Annotated walk-through of an antibody Fv on an archaeal BFN domain-containing protein

The target is a BFN domain-containing protein from Archaea, and the site considered here poses a mixed chemical problem. A greasy strip of leucine, valine and methionine calls for nonpolar partners, but charged side chains of both signs crowd around it. A binder therefore has to cover the strip while setting acids against the target's bases and bases against its acids. A side chain that suits one patch may be wrong a few residues away. Every effect on binding described below is a prediction read from modelled structures, not a laboratory measurement.

Target sequence: MPDELPDTDEEYVLAKISYVGFADPRGQEGIVKLKTFEGKEFPMRAFSGEVARHILRFRDGDKNTIPTIYNLVEEIAVIQDLLLMEVRVYQSGSVLRANLYFKSRKENLVLRNYRASDSIALAAYYDVPIKVRKKLFEEAIQQ

The binder is an antibody Fv, with a heavy chain (HC) and a light chain (LC), each numbered sequentially from its own first residue.

Starting binder, HC and LC: VH: QVQLVQSGAEVKKPGSSVKVSCKVSGGSFSLSLINWVRQAPGQGLEWMGRILPIDGSTNYAQKFQGRVTITADESTSTAYMELSSLRSEDTAVYYCARHLRPRNVPIWGQGTMVTVSS VL: DIQMTQSPSSLSASVGDRVTITCQASQDIRGRLNWYQHKPGKAPNLLISDRNRLQTGVPSRFSGSGSGTHFTFTISSLQPEDIATYYCQHNENQLGMTFGQGTKLEIK

This is the structural model for those sequences.
Amino acid sequence: MPDELPDTDEEYVLAKISYVGFADPRGQEGIVKLKTFEGKEFPMRAFSGEVARHILRFRDGDKNTIPTIYNLVEEIAVIQDLLLMEVRVYQSGSVLRANLYFKSRKENLVLRNYRASDSIALAAYYDVPIKVRKKLFEEAIQQ
Amino acid sequence: QVQLVQSGAEVKKPGSSVKVSCKVSGGSFSLSLINWVRQAPGQGLEWMGRILPIDGSTNYAQKFQGRVTITADESTSTAYMELSSLRSEDTAVYYCARHLRPRNVPIWGQGTMVTVSS
Amino acid sequence: DIQMTQSPSSLSASVGDRVTITCQASQDIRGRLNWYQHKPGKAPNLLISDRNRLQTGVPSRFSGSGSGTHFTFTISSLQPEDIATYYCQHNENQLGMTFGQGTKLEIK
């Protein structure tokens, strides 16, 4: 239990979505790349095409054509006086996970261990920072 | 349905300070980004800074860093912008603007004329 | 910091003319650019969001296009009530608002 909570801000680096696309002609699998300001890239596969399409819509400013689950999350958060502030992506075992950082009037809330793909799409919807654990770049370099 | 009402026009002397208020009604205040924008005569729109009331965090334009202070009072749903060390070139109309999210359509206050003259 | 540069700085045109204003961003901002109309004595008025999304109640003679670093605002047939200064504007996350220097539009 002690080593699996990657919570310190110093362990993370700010990234942007540098690319969104599809791995196949039918658009069933999405590809997302994150890029740090220093220029390091972190490619992500195993996005559904639907999630990738949502990310593309949100990056173009279209979040209201048809309300989706992302709109529902925002509506519930507003009712509960919560605001998403950032998303932090890390590896847990063989999969990528994310923690969602909400600001509140009473106490800050961290919702933990969500799928990285859904969490990145939510960050694009909210237009908030995405941070990536620095350890992920060390593992990629050693490959 | 959301409305922003600003305090009235002011005439100030150089070297003094001005504090403009912006009361938000009809919507969430705490989760809103409250921006301050001004326009001097013959000049363009100029962003000054913003506050997020829920945590009090601020961000200021470099030009105004050190002279502007933006605050929020959640109990009255009112944001304030204070500009110190006034000069004649600070004569402008000052606007507050409220965004629930950066991409939402902002709601603007009516503007507050501040005249700085000796 | 991202800077927005508009061209031209001022413009005179006749009623019925097609008017084009451009905006260049110092960095790639994708489609995250807005167009405002500002008339003396009134608050700024958002006409177009996210490069090409016309706001409710805004006449269809207004349009926007572009992406990345180059954006265009067009009035297809200029009307007398379109006398104003026009601004491009960009938001970056929750940091704030960035405005172009403005284009003053006058009718001959």
């Amino acid at each position: 239990m002690p080593d699996e909570l990657p919570d310190t801000d110093e362990e993370y680096v700010l990234a942007k979505i540098s690319y969104v696309g599809f791995a196949d002609p039918r658009g069933q699998e999405g590809i997302v790349k994150l890029k740090t300001f220093e220029g390091k890239e972190f490619p992500m596969r195993a996005f559904s095409g639907e999630v990738a399409r949502h990310i593309l819509r949100f990056r173009d400013g279209d979040k209201n054509t048809i309300p989706t689950i992302y709109n529902l999350v925002e509506e519930i958060a507003v009712i509960q006086d919560l605001l998403l502030m950032e998303v932090r992506v890390y590896q847990s075992g063989s999969v990528l996970r994310a923690n969602l950082y909400f600001k509140s009037r009473k106490e800050n809330l961290v919702l933990r261990n969500y799928r990285a793909s859904d969490s990145i799409a939510l960050a694009a919807y909210y237009d908030v920072p995405i941070k990536v654990r620095k350890k992920l770049f060390e593992e990629a370099i050693q490959q | 349905q959301v409305q922003l009402v600003q305090s009235g026009a002011e005439v100030k002397k150089p070297g003094s300070s001005v504090k403009v208020s912006c009361k938000v009604s009809g919507g969430s205040f705490s989760l809103s980004l409250i921006n301050w924008v001004r326009q001097a005569p013959g000049q363009g729109l100029e962003w000054m800074g913003r506050i997020l009331p829920i945590d009090g965090s601020t961000n200021y334009a470099q030009k105004f860093q050190g002279r502007v202070t933006i605050t929020a009072d959640e109990s009255t749903s009112t944001a304030y912008m204070e500009l110190s060390s006034l000069r004649s070139e600070d004569t402008a109309v000052y606007y507050c603007a409220r965004h629930l999210r950066p991409r939402n359509v902002p709601i603007w206050g009516q503007g507050t004329m501040v005249t700085v003259s000796s | 910091d991202i800077q927005m540069t508009q061209s031209p700085s001022s413009l005179s045109a006749s009623v019925g003319d097609r008017v084009t204003i451009t905006c260049q961003a110092s960095q790639d901002i994708r489609g995250r650019l807005n167009w405002y109309q500002h008339k003396p004595g009134k608050a700024p008025n958002l006409l177009i969001s996210d490069r090409n999304r016309l706001q409710t109640g805004v006449p269809s003679r207004f349009s926007g296009s572009g992406s990345g670093t180059h954006f265009t605002f067009t009035i297809s047939s200029l009307q007398p009530e379109d006398i104003a200064t026009y601004y491009c504007q960009h938001n970056e996350n929750q940091l704030g608002m960035t405005f172009g220097q403005g284009t003053k539009l006058e009718i001959k």

In the starting model, HC Leu31 and HC Leu52 covered the greasy strip, touching target Val78, Asp81, Leu82, Leu83 and Met85. HC Asp55 paired with target Lys103, HC Glu74 with target Arg105, and HC Arg101 with target Glu74. On the other side, LC Arg32, Arg51 and Arg53 faced target Asp127, Asp60 and Asp62. This was the first design to beat.

The first candidate combined HC Asn104Phe, in CDR-H3, with LC Arg30His, in CDR-L1. As a result of the two swaps, predicted affinity decreased. HC Asn104 had made no steady contact with the target, while LC Arg30 lay against target Arg59 despite their like charges. Neither new side chain could be placed reliably in the model, so the contacts do not explain the loss. The starting design remained the current lead.

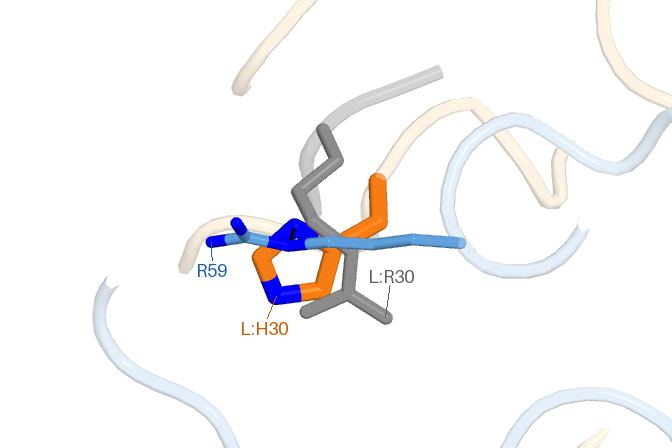
Close-up of LC Arg30His beside target Arg59, with the old side chain in gray, the new one in orange and the target residue in blue. Throughout, dashed lines are the polar contacts of just the one model drawn; a bond that most other predictions lack is treated as absent in the text.

The next candidate carried a single swap, LC Asn93Gly, in CDR-L3. Predicted binding strength for this variant seemed lower than for the current lead. LC Asn93 had only grazed target Asp127 and Val128, and the position of the glycine was uncertain. Such slight contacts give at best a weak account of the result. The current lead did not change.

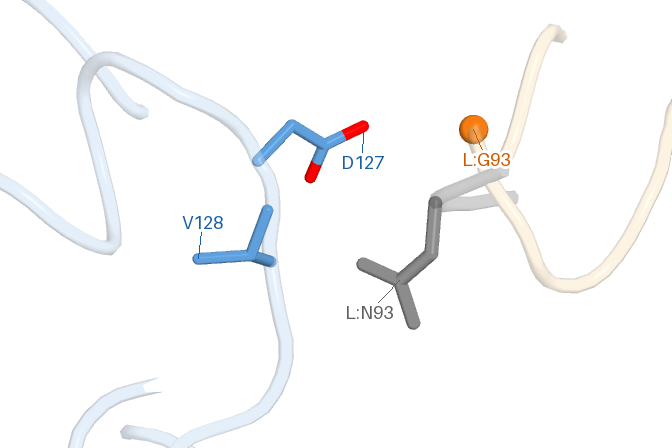
Close-up of LC Asn93Gly with target Asp127 and Val128.

Another candidate paired HC Arg101Pro, in CDR-H3, with LC Gln94Tyr, in CDR-L3. The predicted outcome for engagement of the target was a large improvement. HC Arg101 gave up its salt bridge with target Glu74, and the proline that replaced it just brushed target Leu83. Next door, HC Pro102 gained a backbone hydrogen bond to target Lys63 and contacts with target Glu74 and Tyr125. LC Tyr94 settled against target Leu83 and Val128 and hydrogen-bonded to the backbone of target Leu84, where glutamine had made only light contact. An aromatic ring with a polar group plausibly suits this partly greasy patch, but the two swaps came together and neither can take the credit. Both were carried forward in the new current lead.

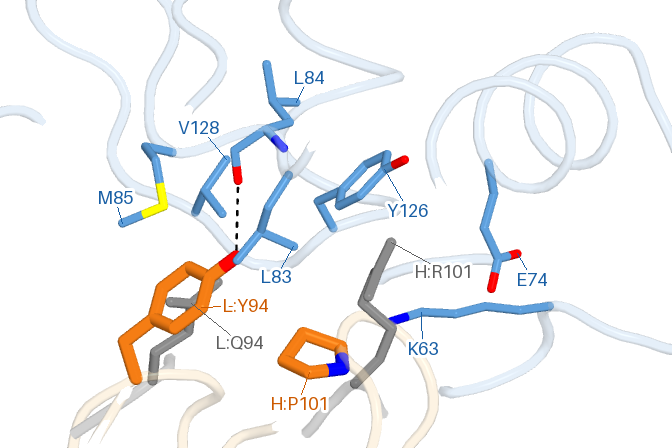
Close-up of HC Arg101Pro and LC Gln94Tyr with target Lys63, Glu74, Leu83, Leu84, Met85, Tyr126 and Val128.

LC Gly31Asp, in CDR-L1, came next. As a result of this swap, predicted affinity held about level. LC Gly31 had shared a backbone-to-backbone hydrogen bond with target Arg59; LC Asp31 lost it and sat near target Asp60, an acid facing an acid. Elsewhere, HC Ile54 gained contact with target Asp81 while HC Leu52 lost target Met85. The like charges would be expected to cost something, but no clear penalty appeared. The current lead stayed as it was.

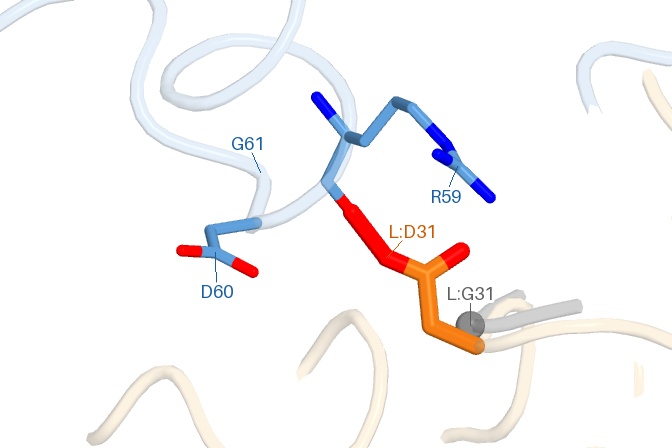
Close-up of LC Gly31Asp near target Arg59, Asp60 and Gly61, with the old binder laid onto the new pose.

The following candidate joined HC Asp55Asn, in CDR-H2, to LC Asn93Gly, now tried on the improved background. Predicted binding strength for the pair seemed far lower than for the current lead. HC Asp55 had rested against target Lys103, and LC Asn93 had hydrogen-bonded to the backbone of target Tyr126. Neither replacement had a dependable position. One likely contributor is that neutral asparagine cannot offer lysine an opposite charge, though the pairing leaves the shares of the loss unresolved. Neither swap was kept.

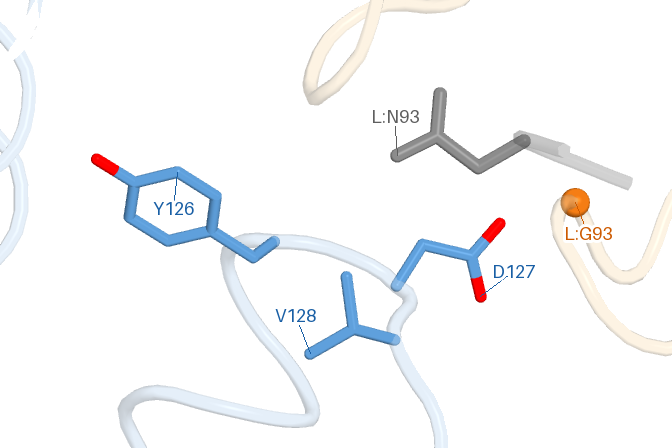
Close-up of LC Asn93Gly with target Tyr126, Asp127 and Val128.

HC Pro101Asp and LC Gly31Leu were then tried together. The predicted outcome for engagement of the target was a large loss. HC Pro101 had lightly touched target Leu83, and LC Gly31 had held its backbone hydrogen bond with target Arg59; neither new side chain was placed with confidence. Losing that bond is unlikely to be the whole story, since LC Gly31Asp lost it at no clear cost. A charged aspartate may simply suit the neighborhood of a leucine poorly, but the two effects cannot be separated. The current lead kept both original residues.

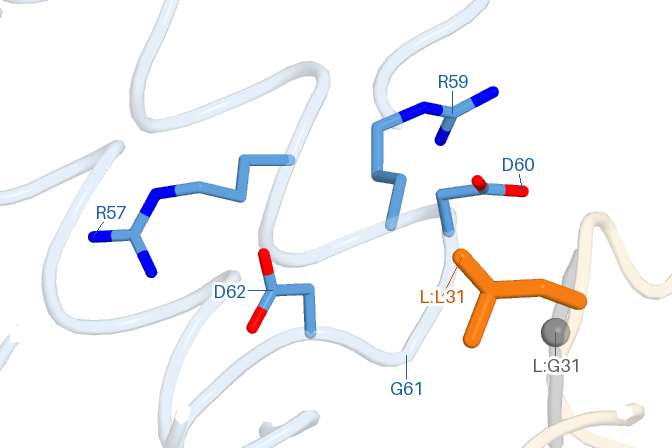
Close-up of LC Gly31Leu near target Arg57, Arg59, Asp60, Gly61 and Asp62, with the variant laid onto the earlier design's pose.

LC Tyr94Asp tested one of the newer residues alone. As a result of this swap, predicted affinity held about level. The tyrosine's contacts with target Leu83 and Val128 disappeared, as did its hydrogen bond to the backbone of target Leu84, and the aspartate found no steady partner. HC Ile54 again picked up target Asp81 as HC Leu52 let go of target Met85. The contacts do not show why so visible a loss cost so little, but the result suggests that LC Tyr94 was not indispensable. The tyrosine stayed in the current lead.

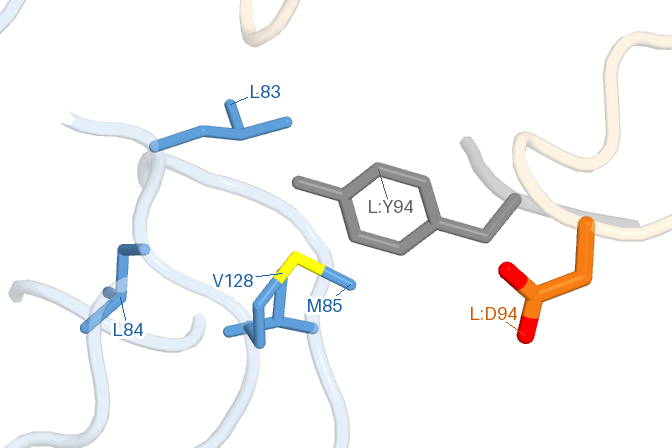
Close-up of LC Tyr94Asp with target Leu83, Leu84, Met85 and Val128.

The next candidate brought together HC Arg103Leu, in CDR-H3, and LC Tyr94Phe. Predicted binding strength for this variant seemed lower than for the current lead. HC Arg103 had formed a salt bridge with target Glu74 and hydrogen bonds to target Asn64 and Tyr125; the leucine only skimmed Asn64. LC Phe94 kept target Leu83 but lost Val128 and the hydrogen bond to Leu84's backbone. The missing positive charge opposite Glu74 is a reasonable suspect, though not an isolated one. Both swaps were dropped.

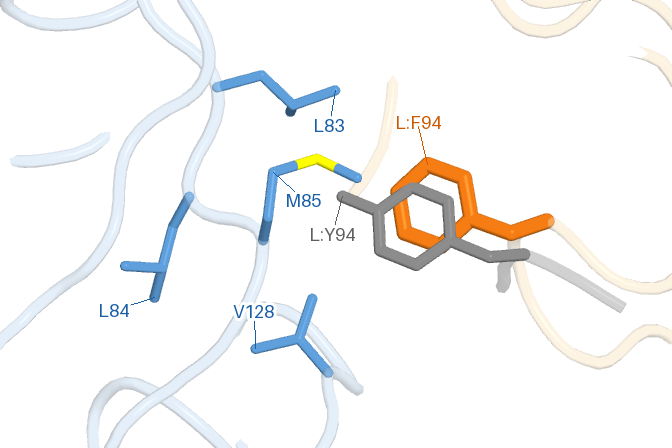
Close-up of LC Tyr94Phe with target Leu83, Leu84, Met85 and Val128.

HC Leu100Arg, in CDR-H3, was tried alone. The predicted outcome for engagement of the target was an improvement. HC Leu100 had rested on target Val78. The arginine kept that contact and added a salt bridge with target Asp81 and a hydrogen bond to the backbone of target Leu82, while HC Leu31 gained target Lys103. The likely reason is that a long, positively charged side chain could satisfy the acid without giving up the greasy contact. HC Arg100 entered the current lead.

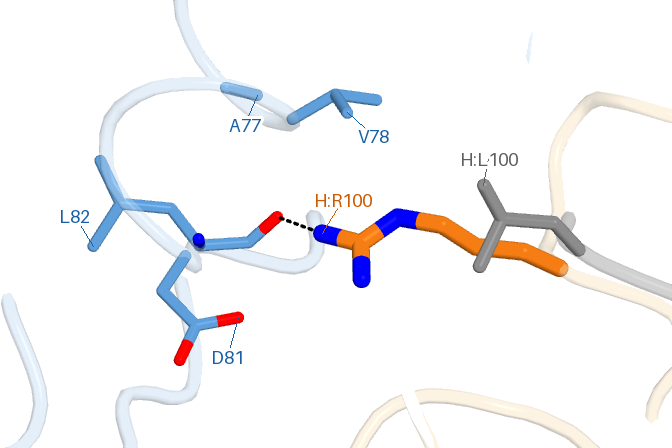
Close-up of HC Leu100Arg with target Ala77, Val78, Asp81 and Leu82.

HC Leu33Ile, in CDR-H1, was then paired with another appearance of LC Asn93Gly. As a result of these swaps, predicted affinity increased. Position 33 of HC touched nothing steadily before or after. At LC 93, the asparagine's hydrogen bond to the backbone of target Tyr126 gave way to one from the glycine's own backbone to target Asp127. Nearby, HC Ser30 gained a hydrogen bond to target Asp81, HC Leu31 exchanged target Lys103 for Val78, and HC Ile54 exchanged target Arg105 for Leu83. HC Arg100 lost its bond to Leu82's backbone. These shifts do not reveal which swap mattered, and both joined the current lead.

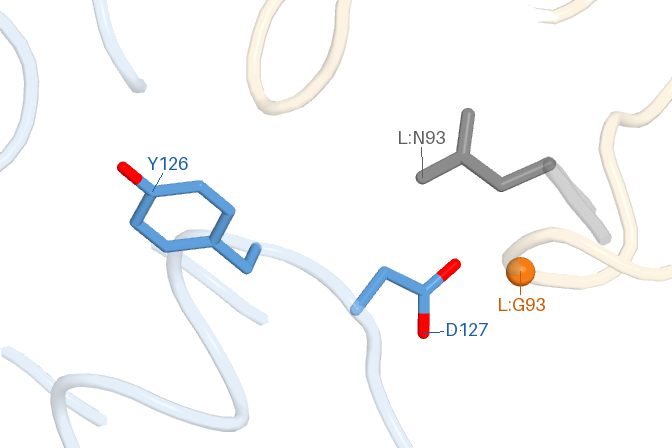
Close-up of LC Asn93Gly with target Tyr126 and Asp127.

HC Ser28Lys, in CDR-H1, and LC Ile29Leu, in CDR-L1, formed the next candidate. Predicted binding strength for this variant seemed level with that of the current lead. HC Ser28 had grazed target Asp81; the lysine lay against target Val78 and hydrogen-bonded to its backbone. LC Leu29 lost a faint touch on target Arg59. LC Arg51 gained a salt bridge with target Asp60, but LC Gly93 lost its backbone bond to Asp127, so gains and losses may have offset each other. Neither swap was adopted.

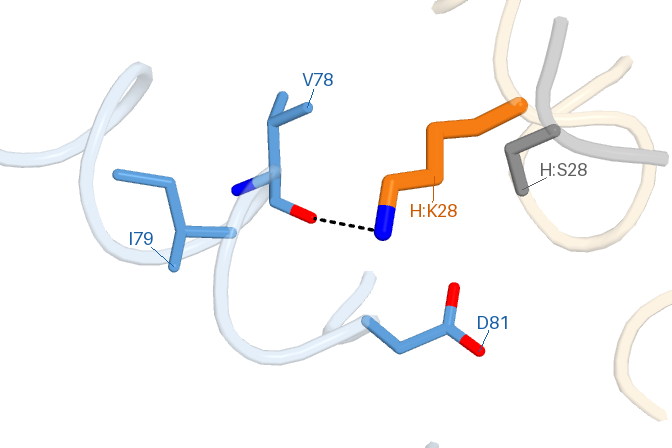
Close-up of HC Ser28Lys with target Val78, Ile79 and Asp81.

Two light-chain swaps followed, LC Ile29Val in CDR-L1 and LC Asn91Gln in CDR-L3. The predicted outcome for engagement of the target was no clear change. Before and after, residue 29 grazed target Arg59 and residue 91 grazed target Asp127. Each swap preserved the general character of its side chain, which fits the flat result. The current lead stood.

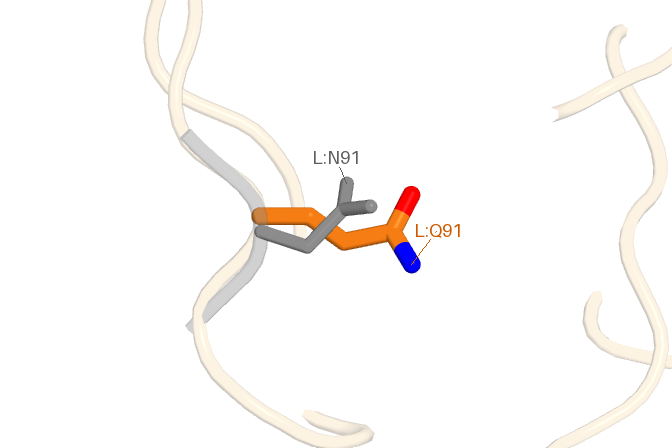
Close-up of LC Asn91Gln, with no target residue close enough to be drawn.

HC Pro101Val was next combined with LC Gln27Ile, in CDR-L1. As a result of these swaps, predicted affinity decreased. HC Val101 still covered target Leu83 as the proline had, while LC Ile27 lost a faint touch on target Lys16. LC Arg32 let go of target Arg59, yet LC Arg30 and LC Arg51 gained salt bridges with target Asp127 and Asp60. On balance, the contacts do not explain the decline. The current lead kept HC Pro101 and LC Gln27.

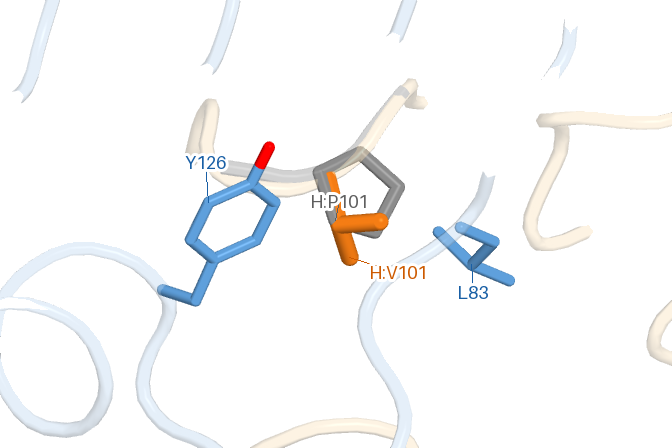
Close-up of HC Pro101Val with target Leu83 and Tyr126.

LC Tyr94Trp returned to CDR-L3 as a lone swap. Predicted binding strength for this variant seemed lower than for the current lead. The tryptophan still covered target Leu83, Met85 and Val128, but the hydrogen bond to Leu84's backbone was gone. That alone is not a sufficient reason, because LC Tyr94Asp had lost the same bond without a clear penalty. HC Ser30 also lost its bond to target Asp81, while HC Arg100 regained one to Leu82's backbone. The tyrosine was retained.

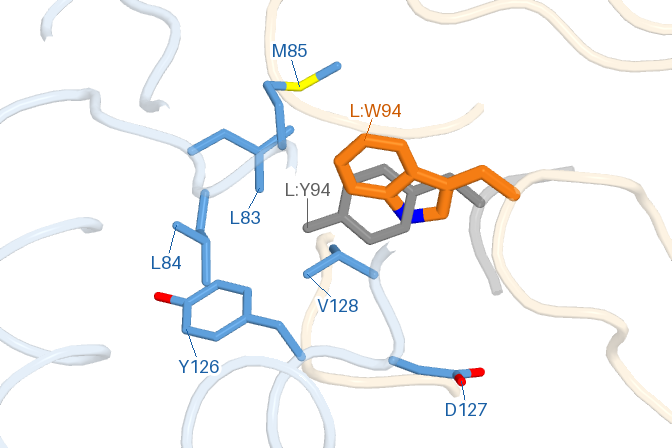
Close-up of LC Tyr94Trp with target Leu83, Leu84, Met85, Tyr126, Asp127 and Val128.

The overall best was therefore the design carrying HC Leu33Ile, Leu100Arg and Arg101Pro with LC Asn93Gly and Gln94Tyr. It was predicted to bind far better than the starting design; whether it really binds is unknown.

Best design, HC and LC: VH: QVQLVQSGAEVKKPGSSVKVSCKVSGGSFSLSIINWVRQAPGQGLEWMGRILPIDGSTNYAQKFQGRVTITADESTSTAYMELSSLRSEDTAVYYCARHRPPRNVPIWGQGTMVTVSS VL: DIQMTQSPSSLSASVGDRVTITCQASQDIRGRLNWYQHKPGKAPNLLISDRNRLQTGVPSRFSGSGSGTHFTFTISSLQPEDIATYYCQHNEGYLGMTFGQGTKLEIK

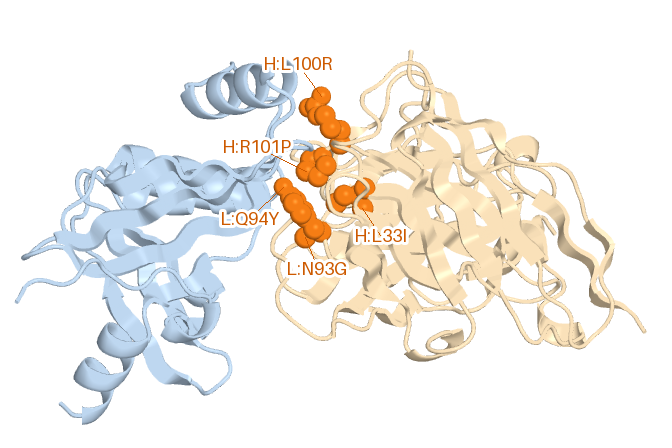
The whole modelled complex, with the target in pale blue, the binder in pale orange and the side chains that differ from the start as orange spheres.

What this target wants, as far as the predictions show, is a greasy center with well-matched charges around it. HC Leu31 and HC Ile54 covered the strip around target Val78, Leu82 and Leu83, so nonpolar side chains belonged there. HC 100 favored arginine, the clearest lesson because that swap was tested alone: it kept Val78 and could reach an acid, Asp81 when introduced and Glu74 in the final model. HC Arg103 also faced Glu74, and replacing it with leucine coincided with a loss. HC Asp55 suited target Lys103, and neutralizing it is best avoided, although the evidence came from a paired swap.

At HC 101, proline was favored over arginine, aspartate and valine, always with a second swap present. At LC 94, tyrosine was a sound choice but not a strict requirement: aspartate was level, tryptophan was worse, and phenylalanine was worse only in company. LC Gly93 depended on context, falling behind alone on the starting design and again beside HC Asp55Asn, then appearing in an improved pair. LC Arg30 and LC Arg32 were worth keeping near target Asp60 and Asp127, though only Arg30 was tested, and never alone. The predictions favor matching charge to charge, keeping the middle greasy, and not assuming that a larger side chain or an extra contact will help.